The target is the bacterial molybdopterin synthase sulfur carrier subunit: MGILIEIPSALKQYVNNQDEVEVDGSSVEEALDSLCTQFTELKPNLFDENGIVRNFINVYLNDDDIRYADGMNSAVKDGDSIQIVPSVAGGSVYS

The starting design is an 82-residue helical minibinder: MSLLEKALQRIDNVYDRIYAKVDSEESKELATKKYDMLRRLIKRAYDTAYAKPDTPEKQAAFMEFFEMELADFVSEAEALAQ

Predicted structure:
């Protein structure tokens, strides 16, 4: 049992065309790191060269946008789901 | 209707057509799961990633994302209806 990560179609090519990937981890950051360890071509789409999540990637933990929780340090437990929500506009939606 | 409501209605219409064509309960359950995932994704993208797009440029960007996701859903759901 683990953390379920829901993958948008824009990124499915990097995860063997799967809608969901199950990973282990105790935080959102650990879960996303585990995903990128399994699918190394996904990593540049989620993280910049310094290992910081890209500003055009929004992440939900269950029903909550993690920006209004503990961000990437938000705790996760088995049975939780994470959804990756990319922006085509490169993260400049708010100015 | 708002841009989001129009997008969600298109998802619902496609889903209804596919659900009516799918024969097995296993395939119906999978189609419903993919539908629920798509609906959540589109609403969340509209609300957060695209900041409730209120300009033609933002609206076009949202629609481009939506059309890509919808096309993938249609393709996968039609495969289930074989």
């Amino acid at each position: 049992m683990g953390i379920l990560i829901e993958i948008p179609s824009a990124l499915k090519q990097y995860v063997n065309n799967q809608d969901e990937v199950e990973v282990d981890g105790s935080s959102v950051e650990e879960a996303l790191d585990s995903l990128c360890t399994q699918f190394t071509e996904l990593k540049p789409n989620l993280f910049d060269e310094n290992g910081i999540v890209r500003n055009f990637i929004n992440v939900y933990l269950n029903d909550d946008d993690i920006r209004y929780a503990d961000g990437m340090n938000s705790a996760v437990k088995d049975g939780d789901s994470i959804q990756i929500v990319p922006s085509v506009a490169g993260g400049s939606v708010y100015s | 209707m708002s841009l989001l409501e129009k997008a969600l209605q298109r998802i619902d219409n496609v889903y209804d057509r596919i659900y009516a064509k799918v024969d097995s309960e296993e395939s119906k359950e999978l189609a419903t799961k993919k539908y629920d995932m798509l609906r959540r994704l589109i609403k969340r993208a509209y609300d957060t990633a695209y900041a409730k797009p209120d300009t033609p440029e933002k609206q076009a960007a949202f629609m481009e994302f939506f059309e890509m996701e919808l096309a993938d859903f249609v393709s996968e759901a039609e495969a289930l209806a074989q």

The binder's second helix lies across target strands bearing Tyr60, Gln83 and Val85, beside the acidic Glu6, Asp19 and Glu20. Its third helix meets the target's Ser9, Ala10 and Lys12. Every structure and every shift in binding here comes from computation, with no measurement to confirm it. Each mutant is compared with the parent sequence, the best design so far.

## L41F

In helix 2, the binder's Leu41 rests against target Pro8, Gln83 and Val85. What is your verdict on L41F: tighter, looser or the same?

Far looser, the prediction says. No reliable pose emerges, so we can only infer that the aromatic ring is too bulky here.

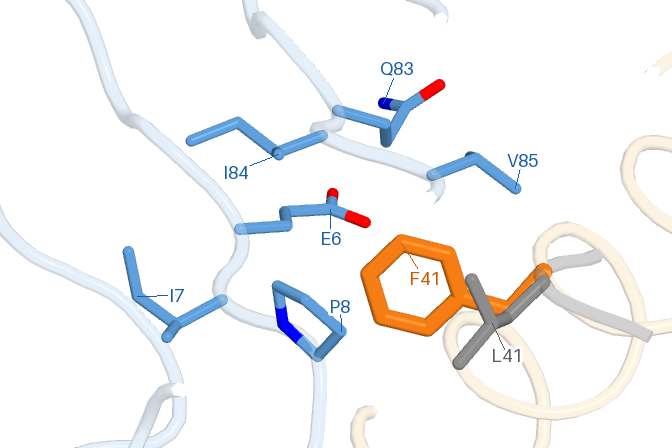
L41F near target Pro8, Gln83 and Val85, with the old side chain gray, the new one orange and target residues blue. These views use one predicted model apiece and draw its polar contacts as dashes; only those that persist from model to model count as bonds in the text.

## M37R

The binder's Met37 lies against target Glu6 and Asp19. Suppose I claim that M37R makes a better binder. Do you agree?

The prediction does. Arg37 keeps those contacts and adds salt bridges to target Asp19 and Glu20. This acidic patch may welcome the charge, or simply suit methionine poorly. We carry M37R forward.

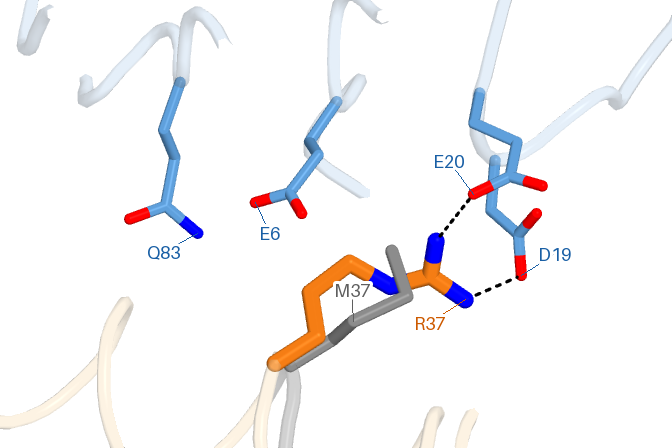
M37R beside target Glu6, Asp19 and Glu20.

## R44H and Y50F

Binder Arg44 touches target Tyr60 and Val85, hydrogen-bonds to Gln83 and the Asn62 backbone, and pairs with Asp63. Binder Tyr50 touches target Val88. Does combining R44H and Y50F weaken binding?

Yes, predicted binding falls. His44 contacts target Tyr60, Asp63 and Gln83 but loses the salt bridge and the Asn62 bond, while Phe50 meets target Ser87. Histidine's shorter reach may matter, but we cannot separate the mutations.

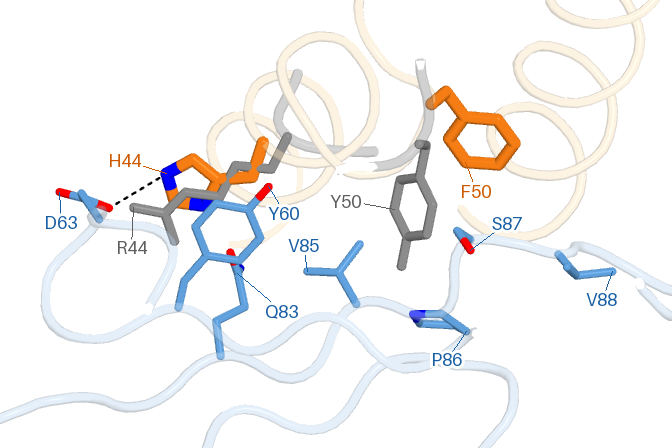
R44H and Y50F with target Tyr60, Asp63, Gln83, Ser87 and Val88.

## L41R

The binder's Leu41 now sits against target Gln83 and Val85. Is binding tighter, looser or unchanged with L41R?

It is predicted to be much looser. Arg41 pairs with target Glu6, but the pose shifts, and binder Arg44 loses its hold on target Asn62, Gln83 and Val85. Like phenylalanine, arginine probably fits poorly in a space suited to leucine.

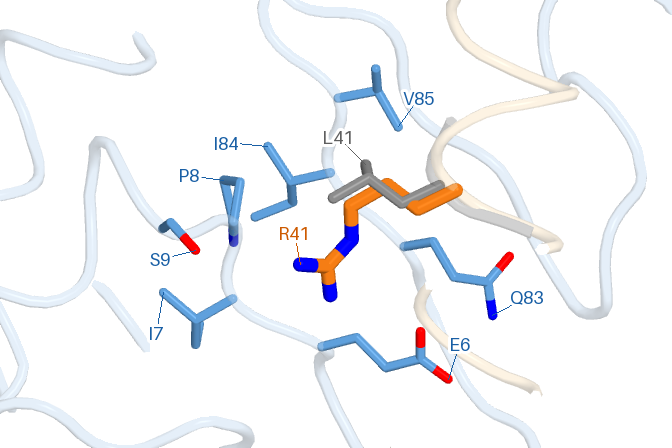
L41R among target Glu6, Gln83 and Val85.

## A45L

Binder Ala45 just grazes target Val85, Pro86 and Val88. Would you agree that A45L improves on the parent sequence?

The calculation disagrees: it binds worse. Leu45 meets target Val85, and binder Tyr50 reaches target Ala89. Added contacts do not explain a loss, though crowding might.

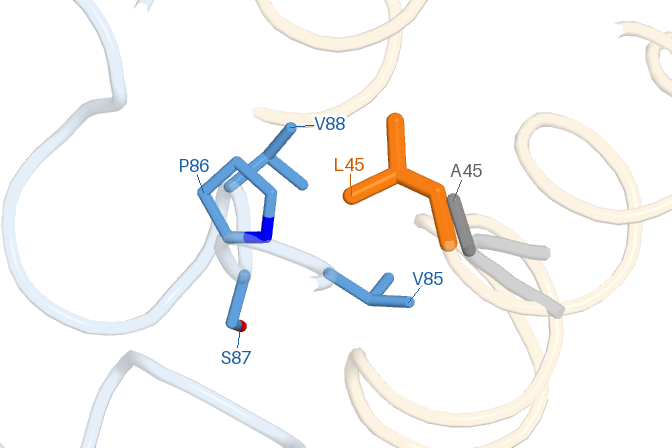
A45L facing target Val85, Pro86 and Val88.

## E76R

In helix 3, binder Glu76 forms a salt bridge with target Lys12 but sits near the negative Asp19. Does E76R weaken binding?

No, it strengthens predicted binding. Arg76 pairs with target Asp19 and hydrogen-bonds to the Asn17 backbone. That apparently outweighs the like charge of Lys12 nearby, along with bonds lost elsewhere to target Asp63 and Ser9. E76R joins the parent sequence.

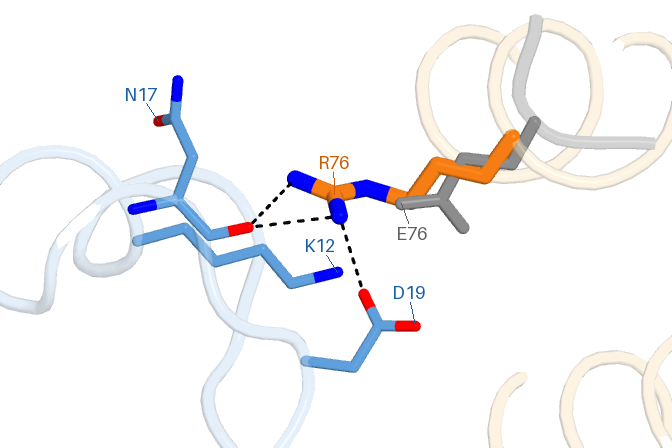
E76R with target Lys12, Asn17 and Asp19.

## K33R

Binder Lys33 pairs with target Glu20. How would you call K33R: tighter, looser or the same?

About the same, as computed. Arg33 makes the same salt bridge, suggesting that either positive side chain serves. We keep lysine.

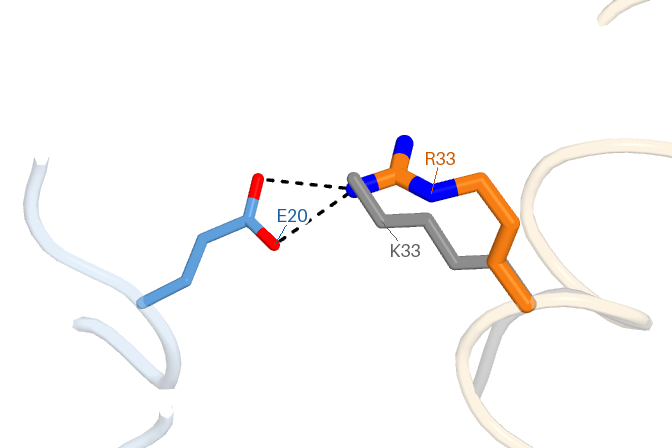
K33R beside target Glu20.

## E69R

Binder Glu69 rests on target Ser9 and hydrogen-bonds to its backbone. Say E69R binds better: do you agree or disagree?

Disagree; it is predicted to bind far worse, and no dependable pose is found. A carboxylate can accept a hydrogen bond from a backbone amide, whereas arginine's side chain cannot, so an anchor is probably lost.

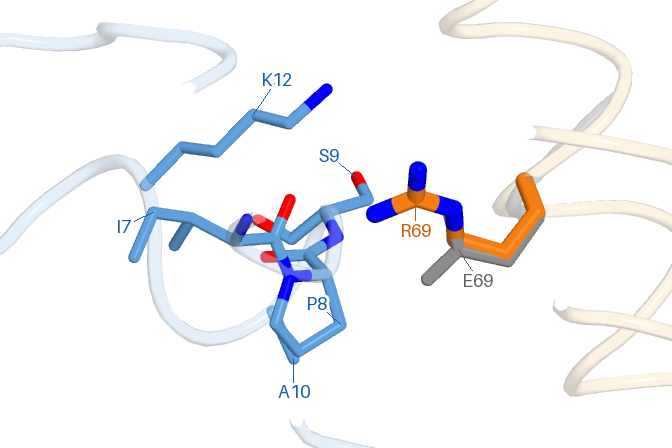
E69R laid onto the earlier design's pose, near target Pro8, Ser9 and Ala10.

## S27K

The binder's Ser27, early in helix 2, makes no lasting contact with the target. Does S27K weaken binding?

No, modelled binding looks unaffected, presumably because lysine also stays clear of the target. Serine remains.

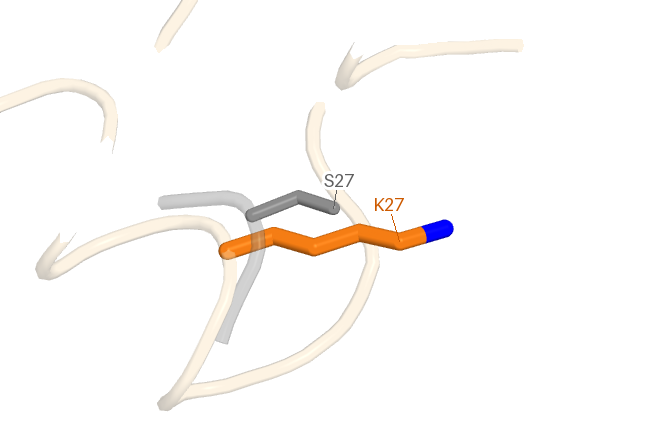
S27K, with no target residue close enough to draw.

## T48L and Y50F

In the current parent sequence, neither Thr48 nor Tyr50 touches the target consistently. Do T48L and Y50F together tighten binding, loosen it or leave it alone?

They tighten it, by prediction. Leu48 settles against target Asn58 and Val85, while Phe50 finds no regular partner. The new packing is a plausible cause, but neither mutation is tested alone. Both go forward.

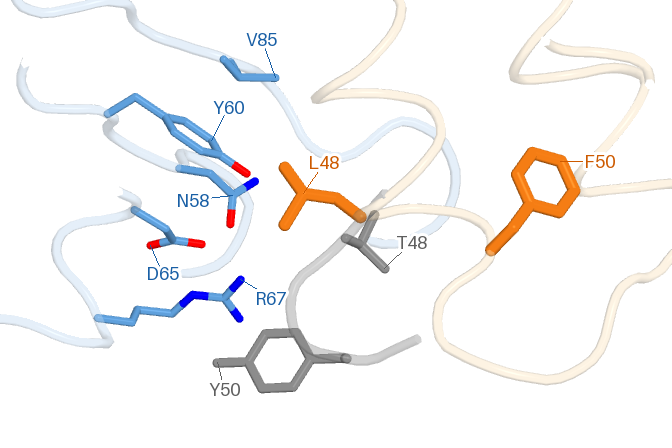
T48L and Y50F with target Asn58, Tyr60 and Val85.

## R37A

Binder Arg37 touches target Glu6, pairs with Asp19 and Glu20, and bonds through its own backbone to Gln83. Would you accept the claim that R37A binds better?

You should not; the two are computed to be about equal. Ala37 retains only the backbone bond. The salt bridges thus seem dispensable here, and the earlier gain may owe more to removing methionine. Arg37 stays.

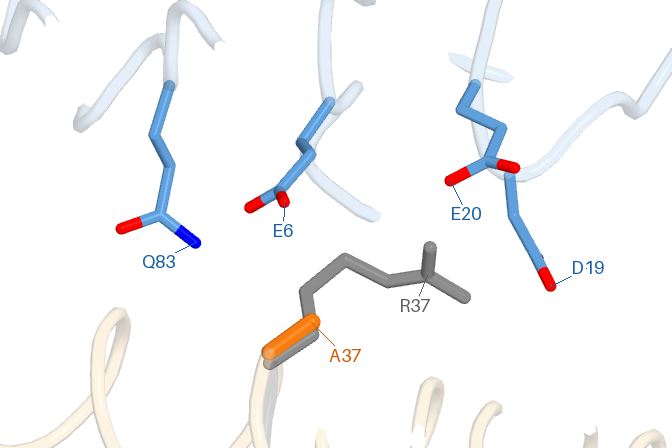
R37A near target Glu6, Asp19, Glu20 and Gln83.

## P53D

Pro53 sits in a binder loop, without a stable target contact. Does P53D cost any binding?

No, predicted binding improves. Asp53 has no steady partner on the target either, so the contacts offer no explanation; altered loop flexibility is one possibility. We carry P53D forward.

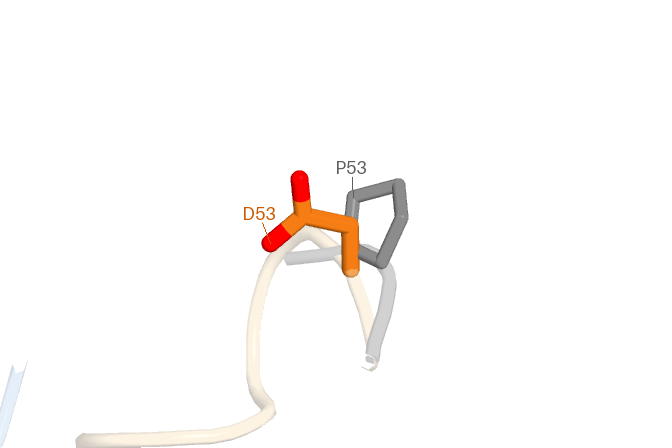
P53D, with no target residue within drawing range.

## Y35R and Q59R

The binder's Tyr35 in helix 2 and Gln59 in helix 3 both lie outside the interface. What is your call on Y35R with Q59R: tighter, looser or the same?

Much the same in the calculation, probably because neither arginine engages the target. Neither is kept.

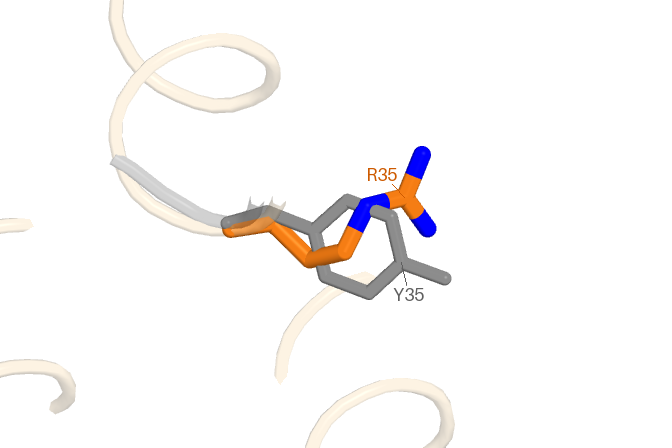
Y35R, with no target residue near enough to show.

## L30Q

Binder Leu30, in helix 2, has no persistent target contact. If I say L30Q is an improvement, do you agree?

The prediction puts it about level. Gln30 likewise stays unengaged, so polarity here seems to matter little. The parent sequence stands.

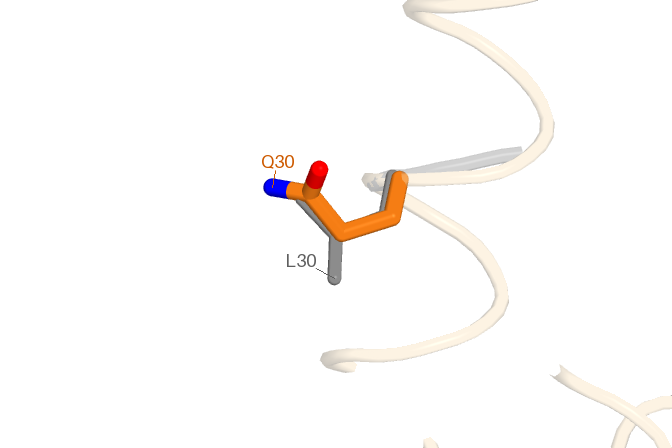
L30Q, too far from the target for any of its residues to appear.

## F62K

Binder Phe62, in helix 3, only brushes target Val88. Does F62K weaken binding?

Yes, and the predicted loss is large. Lys62 skims target Ser87, and binder Arg37 loses its packing against target Asp19. These small changes hardly explain the result; perhaps the ring supports the binder's own fold.

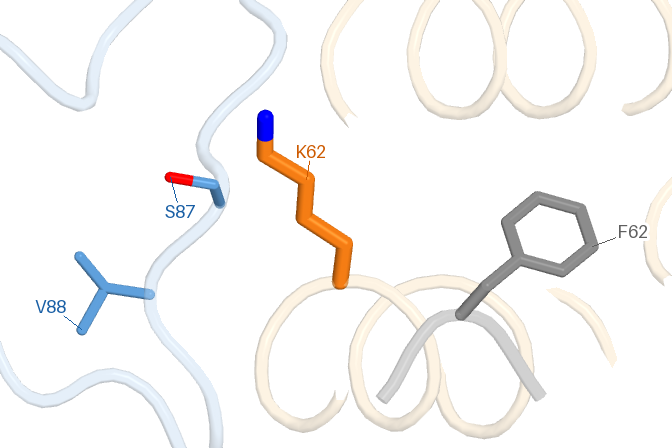
F62K near target Ser87 and Val88.

## D16N and M68R

Binder Asp16, in helix 1, lies off the interface, while binder Met68 touches target Ala10. With D16N and M68R, is binding tighter, looser or the same?

It is modelled as about the same. Asn16 remains uninvolved, and Arg68 still meets Ala10, its long stem possibly standing in for methionine. Neither mutation is retained.

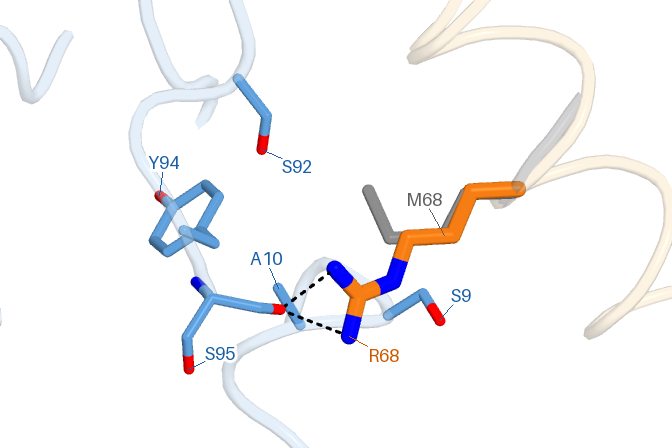
M68R with target Ser9, Ala10 and Tyr94.

## R44Y

Binder Arg44 lies against target Tyr60 and Val85 and hydrogen-bonds to Gln83 and the Asn62 backbone. Do you agree that R44Y should bind better?

The prediction says worse. Tyr44 keeps the packing and bonds to target Asp63, but gives up arginine's hydrogen bonds, and binder Leu41 loses contact with target Gln83. Histidine also misses the Asn62 backbone, suggesting that arginine's reach matters. Arg44 stays.

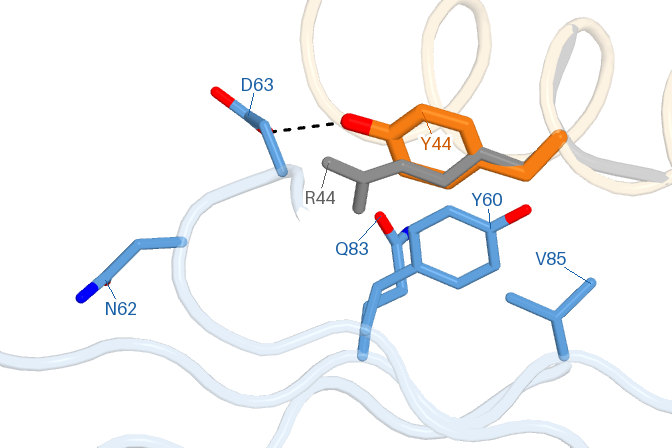
R44Y among target Tyr60, Asn62, Asp63, Gln83 and Val85.

## What the target wants

The best design carries M37R, T48L, Y50F, P53D and E76R, and is predicted to bind far better than the start: MSLLEKALQRIDNVYDRIYAKVDSEESKELATKKYDRLRRLIKRAYDLAFAKDDTPEKQAAFMEFFEMELADFVSRAEALAQ

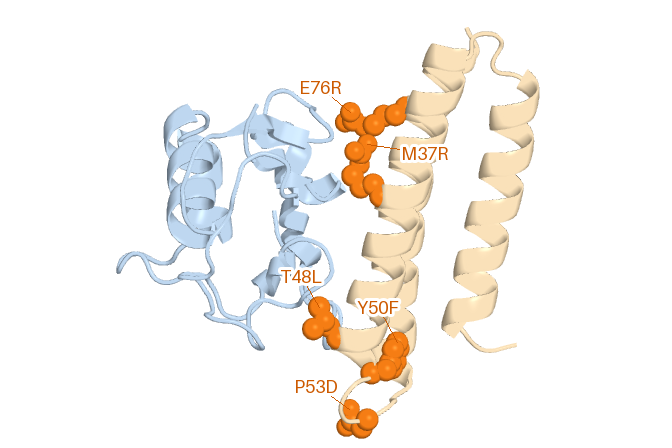
The final complex, with the target pale blue, the binder pale orange and side chains that differ from the start as orange spheres.

On binder helix 2, the predictions favor leucine at 41 against target Gln83 and Val85, arginine at 44 reaching the target's Asn62 backbone, and a small residue at 45. Leu48 beside target Val85 is favored in combination with Phe50. Position 37 does better with arginine than methionine, though alanine serves about as well as arginine.

On helix 3, they favor glutamate at 69 for the target's Ser9 backbone and arginine at 76 for its Asp19. Binder Phe62 and the loop's Asp53 are preferred despite little or no target contact. The predictions argue against extra bulk at 41 or 45, an aromatic ring at 44, and a positive charge at 41, 62 or 69.